User: The target is a CAT RNA binding domain-containing protein from Bacillota.

Target sequence: MRIFRVLNNNAVVVIDGPQEKIVMGSGIAFQKKRNDIVPKDKIEKIFVLRESSSEKFQQLLSTLPESYVEVAEDIIS

Starting antibody Fv, with heavy (HC) and light (LC) chains each numbered sequentially: VH: QVQLQQPGAELVKPGASVKLSCKASGYTFTDSDMHWVKQRPGRGLEWIGRIDPENDDTAYNEKFKSKATLTVDKPSSTAYMALSSLTSADSAVYYCAREELYDYYDEFYWGQGTTLTVSS VL: QAVVTQESALTTSPGETVTLTCRSSTGAFPDGEYPNWVQEKPDHLFTGLIGGATYRIPGVPARFSGSLIGDKAALTITGGQTEDEAIYFCALQSSDYLVFGGGTKLTVL

This is the structural model for those sequences.
């Protein structure tokens, strides 16, 4: 599972087959960048998004504190 | 269709600087790292560095840190490599290569290369 | 810094199986560092063959396969063709670097 884009320190976009996924966990993106491996032990939540929702959701997550991420997942699913 | 357009040739004098261009089309420019590679006849391939167009993050081969500077222009979807203090050792073909990430592998799309000749 | 070593030249015949190898000076390939295989044909024609050590890139002929054998990467051409005469580069990739081997010149007689 490789990082496609870092949204913030606690959220990354990954590519997994034909779908983009958003992987979240406390400190999951610390000192990480595109093409780095996601630390599996830090994975807390994974979201699978449709293409159009993915862009808007990524923008939202990049601006939110970690605690607000769990609220946002209910909106997407 | 993915395309990386590079000038075919550049002729420059020793001691000068040059800025090589790589114009990208057919994909979202900021979604992929852009790599630069040097090839001299019979010498194989040398990686110079890469740049993430999204945030300008760079990584360089230590050998090229004082020689090469990588930049991008997002509005024109163009990557640039500046080479300084040119010598005959800098005469080579220089490629840009887009790295497309897949879950299980990388695929590189190569430009046609720019032949740089450093000659008096 | 890692040095990637390949055979300088190999000769094979049409229909034969040949294996090219790639080794890092640092030994086995750690997580996040994957050897890739790239073919160079005349006029600077570069074609990716294998990514992630073992994954055949779409459109590449099935006779090409990649594997990891101990601390080496291997490119195997099963039933080689005359058009497979080329230079083959092993490239060790991570997020922070890309290191090319010296390339293997494959001759098909």
């Amino acid at each position: 599972m490789r990082i496609f884009r870092v949204l913030n320190n606690n959220a990354v976009v990954v590519i997994d087959g034909p779908q983009e996924k958003i992987v979240m966990g406390s400190g999951i993106a610390f000192q990480k960048k595109r093409n780095d491996i996601v630390p599996k032990d830090k994975i807390e939540k994974i979201f699978v998004l449709r293409e159009s929702s993915s862009e808007k959701f990524q923008q939202l997550l990049s601006t939110l504190p970690e605690s607000y991420v769990e609220v946002a997942e209910d909106i997407i699913s | 269709q993915v395309q990386l357009q590079q000038p075919g040739a550049e002729l420059v004098k020793p001691g000068a600087s040059v800025k090589l261009s790589c114009k990208a089309s057919g994909y979202t420019f900021t979604d992929s790292d852009m790599h630069w590679v040097k090839q001299r006849p019979g010498r194989g391939l040398e990686w110079i560095g890469r740049i993430d167009p999204e945030n300008d993050d760079t990584a360089y081969n230590e050998k090229f840190k004082s020689k090469a500077t990588l930049t991008v222009d997002k509005p024109s979807s163009t990557a640039y490599m500046a080479l300084s203090s040119l010598t005959s050792a800098d005469s080579a073909v220089y490629y840009c290569a887009r790295e497309e990430l897949y879950d299980y592998y990388d695929e590189f799309y190569w430009g046609q290369g720019t032949t740089l000749t450093v000659s008096s | 810094q890692a040095v990637v070593t390949q055979e300088s030249a190999l000769t094979t015949s049409p229909g034969e199986t040949v294996t090219l190898t790639c080794r890092s000076s640092t030994g086995a390939f750690p997580d996040g560092e994957y050897p890739n295989w790239v073919q160079e044909k005349p006029d600077h024609l570069f074609t990716g063959l294998i990514g992630g050590a073992t994954y055949r890139i779409p459109g590449v002929p099935a006779r090409f396969s990649g594997s990891l054998i101990g601390d080496k990467a291997a490119l195997t051409i099963t039933g080689g063709q005359t058009e497979d005469e080329a230079i083959y580069f092993c490239a060790l990739q991570s997020s922070d670097y890309l290191v090319f081997g010296g390339g293997t010149k494959l001759t098909v007689l």

Nothing here has been assayed; all structures and effects on binding are a model's predictions.

What's the verdict on LC G32→D?

Advisor: Neutral, with predicted binding about the same. The starting design has no reliable pose on the target, and adding an acid to CDR-L1 doesn't give it one. G32 stays.

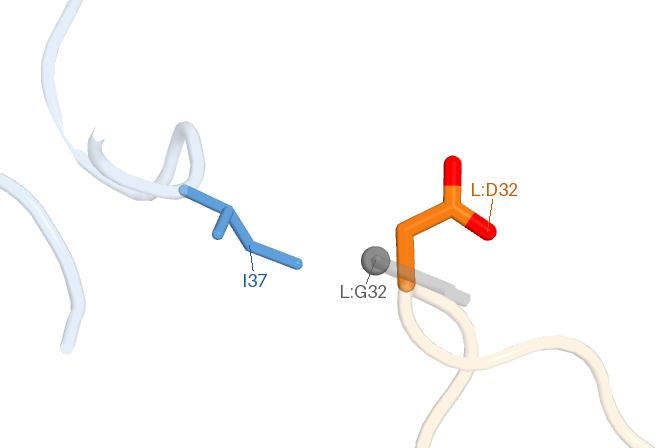
LC G32→D near target I37, with the old side chain gray, the new one orange and the target's residues blue. In every panel, a dashed line is a polar contact in that particular model; the discussion ignores those that don't recur across predictions.

User: What would you expect LC D96→N to do to binding strength, if anything?

Advisor: Probably nothing. This removes a charge from CDR-L3 while preserving the shape, but the pose remains uncertain, so there are no dependable contacts to compare. D96 is kept.

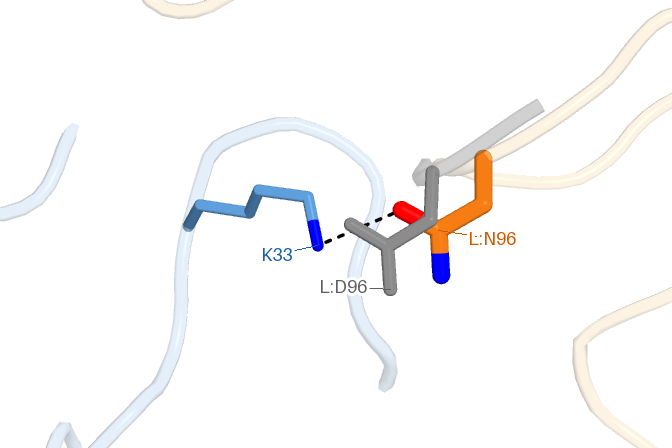
LC D96→N, shown with target K33.

User: Tell me if HC D52→E compromises binding.

Advisor: Yes, predicted binding is weaker. The CDR-H2 acid grows by one carbon, but neither version docks convincingly, so contacts can't explain the loss. The starting sequence remains the working design.

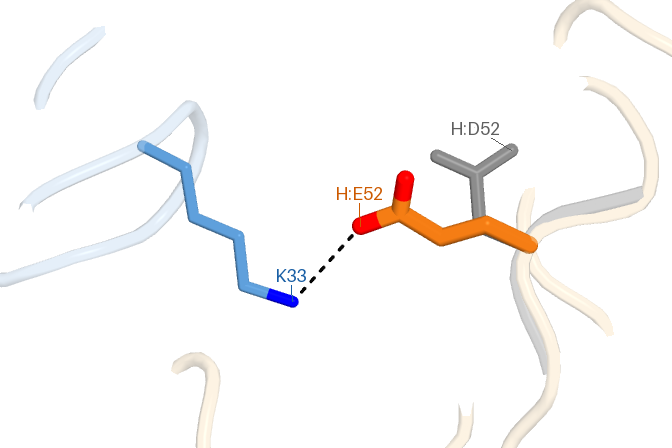
HC D52→E with target K33, the old binder laid onto the new pose.

User: What's the verdict on HC D106→N?

Advisor: Neutral: modelled binding hardly changes. The mutant can be placed on the target, unlike the working design, but its new CDR-H3 amide makes no consistent contact there. It isn't adopted.

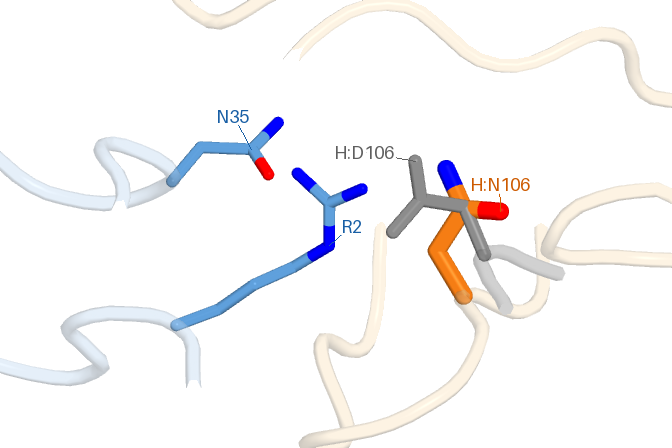
HC D106→N, shown with target R2 and N35.

User: What do you expect from HC L101→V?

Advisor: Probably stronger binding. Where the leucine version has no settled pose, this CDR-H3 valine rests against target R2, R34 and N35. A shorter, β-branched side chain may fit among those long polar residues more easily. This mutant becomes the working design.

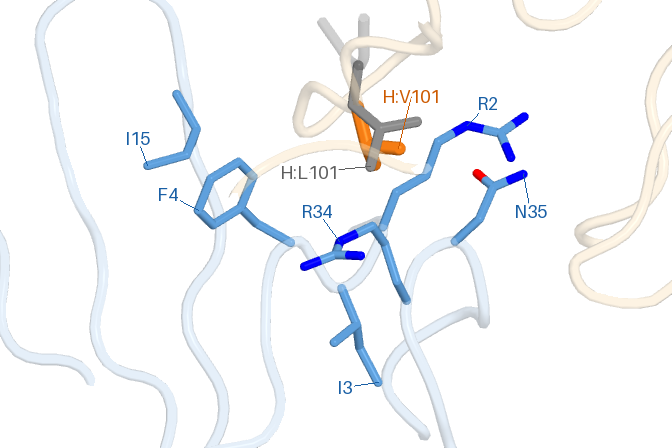
HC L101→V amid target R2, I3, F4, I15, R34 and N35.

User: Does HC D33→Y + LC G32→R compromise binding?

Advisor: Yes, severely, in the prediction. In the working design, HC D33 in CDR-H1 forms a salt bridge with target R34, and LC G32 grazes target I37. The mutant puts large side chains at both sites and no longer has a trustworthy pose. Crowding or the missing acid could be responsible, but the two mutations can't be separated here. Both are dropped.

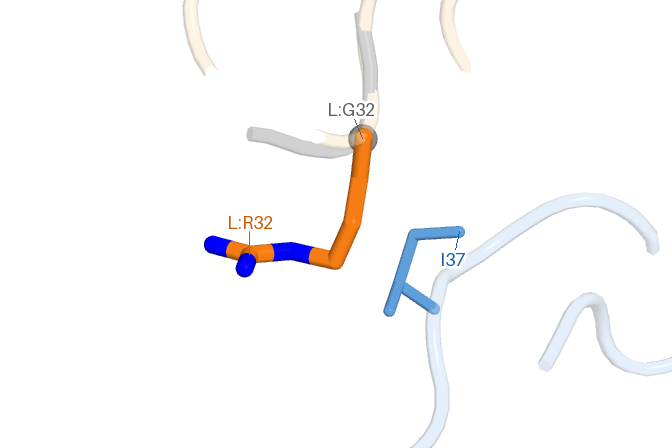
LC G32→R near target I37, the mutant laid onto the earlier design's pose.

User: What's the verdict on LC Q93→G?

Advisor: Favourable: predicted binding improves. The CDR-L3 glutamine only brushes target N35, and glycine has no lasting contact at all. No new interaction accounts for the gain, though removing the side chain might let the neighbouring loops settle. G93 joins V101 in the working design.

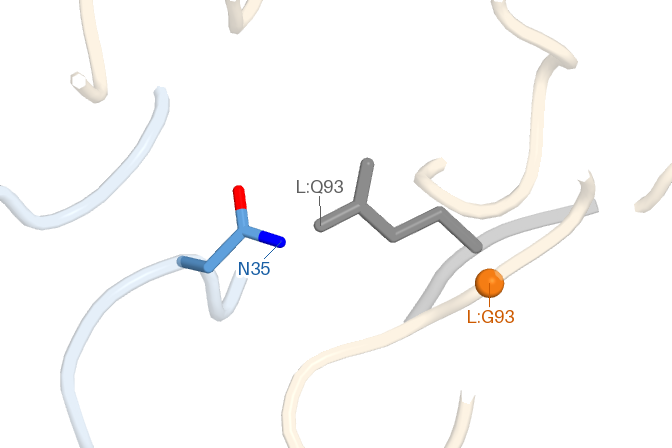
LC Q93→G, shown with target N35.

User: What would LC Y34→F do to binding, if anything?

Advisor: Probably nothing. Neither ring keeps contact with the target from this CDR-L1 position, so the hydroxyl seems dispensable. The working design keeps its tyrosine.

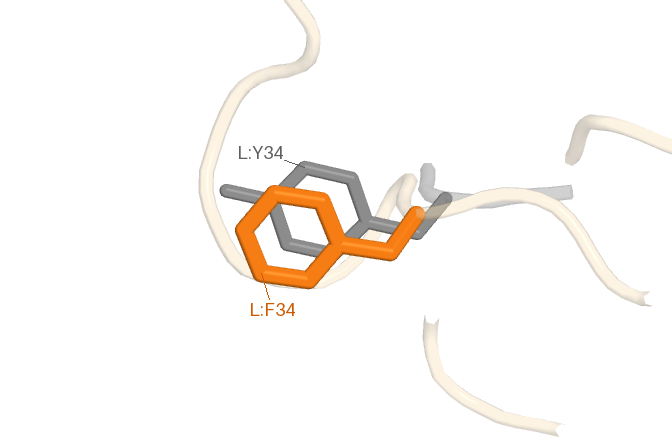
LC Y34→F, with no target residue close enough to be drawn.

User: Tell me if HC D33→W compromises binding.

Advisor: Yes, it is predicted to be far weaker. The aspartate that pairs with target R34 is gone, and the model can no longer place the binder with confidence. This single mutation echoes the earlier tyrosine mutant, suggesting that a large aromatic ring doesn't fit beside that arginine. D33 stays.

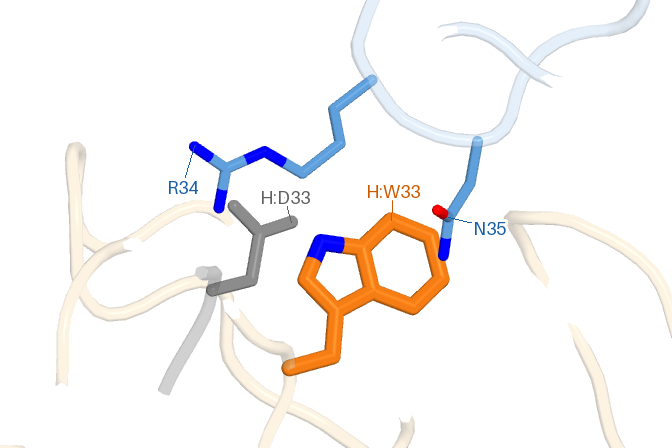
HC D33→W, shown with target R34 and N35.

User: And the verdict on LC G52→R?

Advisor: Very unfavourable, with much weaker predicted binding. The CDR-L2 glycine stays clear of the target, whereas arginine presses against target R2, bringing two positive charges together. CDR-H3 also adjusts: HC D103 trades its backbone-to-backbone hydrogen bond with R2 for a different bond to that residue's backbone, and HC Y104 packs against target D16. Repulsion and the disturbed backbone pairing plausibly outweigh the added packing, so G52 is retained.

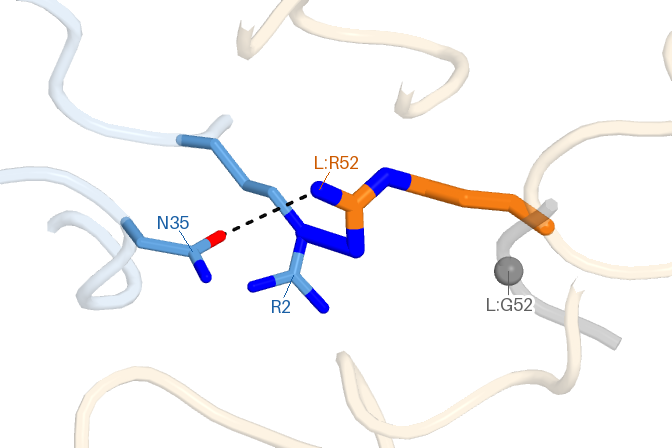
LC G52→R, shown with target R2 and N35.

User: What would you expect HC D33→N + LC I57→F to do?

Advisor: Probably strengthen binding. HC N33 gives up the salt bridge to target R34 but still lies against it. LC position 57, in CDR-L2, makes no regular target contact as either residue. The contacts don't explain the gain, and neither mutation can take the credit alone. Still, asparagine is about the size of aspartate, which suggests that the aromatic mutants suffer more from bulk than from lost charge. Both mutations enter the working design.

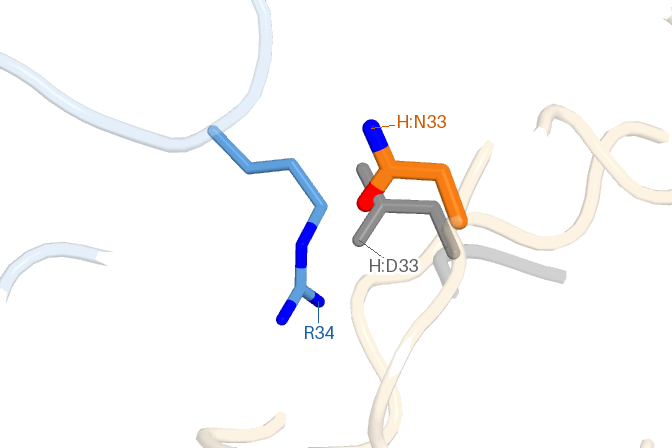
HC D33→N, shown with target R34.

User: Is binding compromised by HC E99→D + LC S95→T?

Advisor: Yes, the model predicts a large loss. In the working design, HC E99 in CDR-H3 hydrogen-bonds to target N35, while LC S95 in CDR-L3 nestles against target K33 and N35 and hydrogen-bonds to target D36. The mutant has no dependable pose. The shorter acid may not reach, or threonine's extra methyl may crowd a snug site; either or both could matter. Neither is kept.

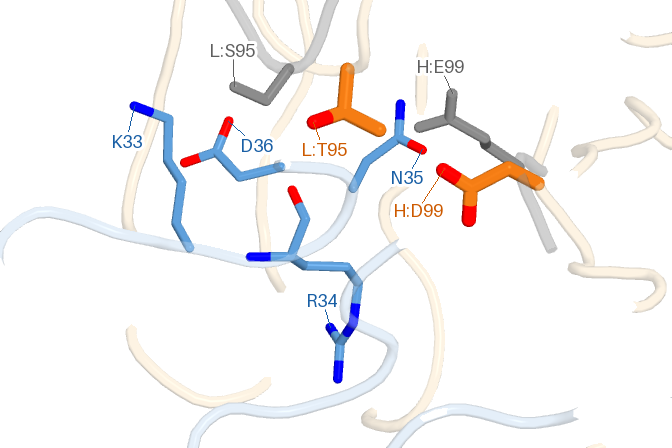
LC S95→T + HC E99→D with target K33, R34, N35 and D36, the mutant laid onto the earlier design's pose.

User: What's the verdict on HC S32→H?

Advisor: Neutral, with computed binding essentially unchanged. The CDR-H1 serine skims target R34, and histidine adds only a glancing touch on target F4. Elsewhere, HC E99 gains packing against target N35 and HC D106 a hydrogen bond to it, without a net benefit. S32 stays.

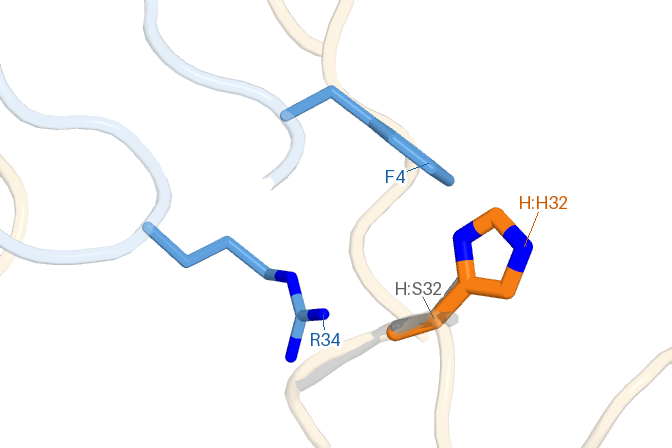
HC S32→H, shown with target F4 and R34.

User: What should LC S95→Q do to the strength of binding?

Advisor: Probably weaken it. Glutamine still leans on target K33 but loses serine's packing against target N35 and its hydrogen bond to target D36. A new salt bridge from HC D57 to target K33 doesn't make up the difference. The site seems to suit a very small hydroxyl side chain, so the working design keeps serine.

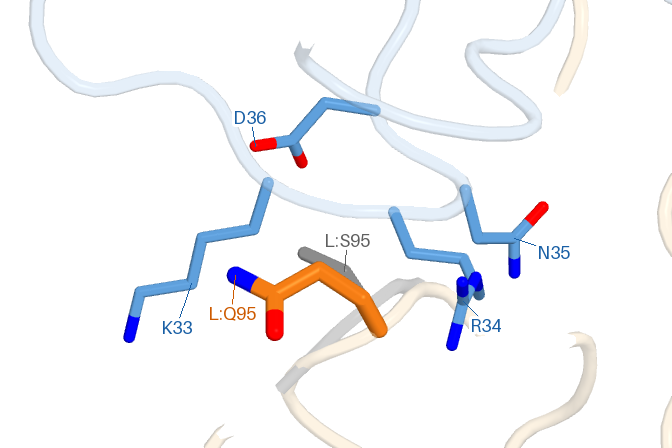
LC S95→Q, shown with target K33, R34, N35 and D36.

User: Tell me if HC D52→I + HC Y104→D compromises binding.

Advisor: Yes, predicted binding falls sharply, and the pose becomes unreliable. Isoleucine can't replace the salt bridge from HC D52 to target R34. HC Y104, in CDR-H3, lightly touches target R2 and D16, so an aspartate there could be repelled by D16. The blame can't be divided between them, and both are discarded.

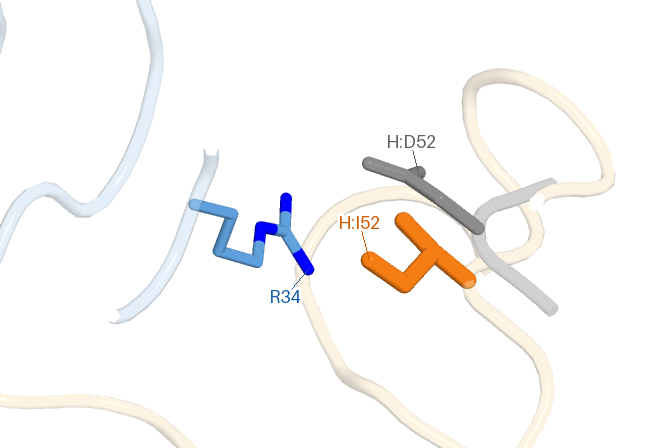
HC D52→I, shown with target R34.

User: Which design is best overall?

Advisor: The one carrying HC D33→N + HC L101→V + LC I57→F + LC Q93→G. Its predicted binding is far better than the start's, although the modelled interface is only moderately confident.

Final sequence: VH: QVQLQQPGAELVKPGASVKLSCKASGYTFTDSNMHWVKQRPGRGLEWIGRIDPENDDTAYNEKFKSKATLTVDKPSSTAYMALSSLTSADSAVYYCAREEVYDYYDEFYWGQGTTLTVSS VL: QAVVTQESALTTSPGETVTLTCRSSTGAFPDGEYPNWVQEKPDHLFTGLIGGATYRFPGVPARFSGSLIGDKAALTITGGQTEDEAIYFCALGSSDYLVFGGGTKLTVL

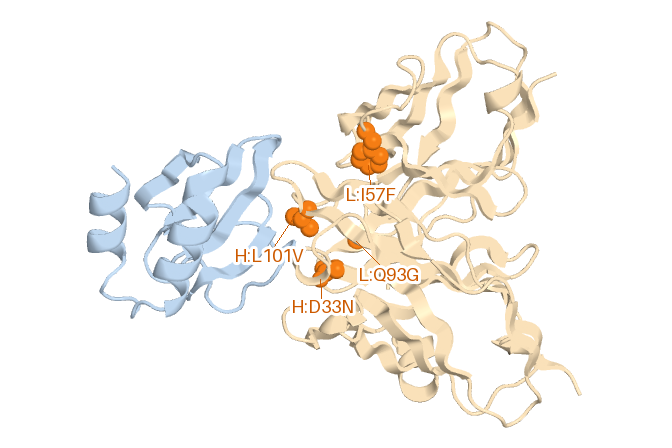
The whole final complex, with the target pale blue, the binder pale orange and the side chains that differ from the start as orange spheres.

User: What does this target want from a binder?

Advisor: The predictions favour acids facing its basic residues. HC D52 and E54 pair with target R34, HC D31 and E54 with target R5, HC D103 with target K21, and LC D96 with target K33. At HC 52, aspartate fares better than glutamate.

They also favour a close fit by CDR-H3. A compact valine at HC 101 sits against target R2 and N35, HC Y102 packs on target I15, and HC D103 pairs backbone to backbone with target R2 and I15. Polar side chains of suitable length hold the nearby target loop, with HC E99 bonding to N35 and LC S95 to D36. HC 33 suits a small polar residue, which need not be charged, and LC 93 does better as glycine than as glutamine.

The predictions argue against large aromatics at HC 33, anything bigger than serine at LC 95, and a positive charge at LC 52, beside target R2.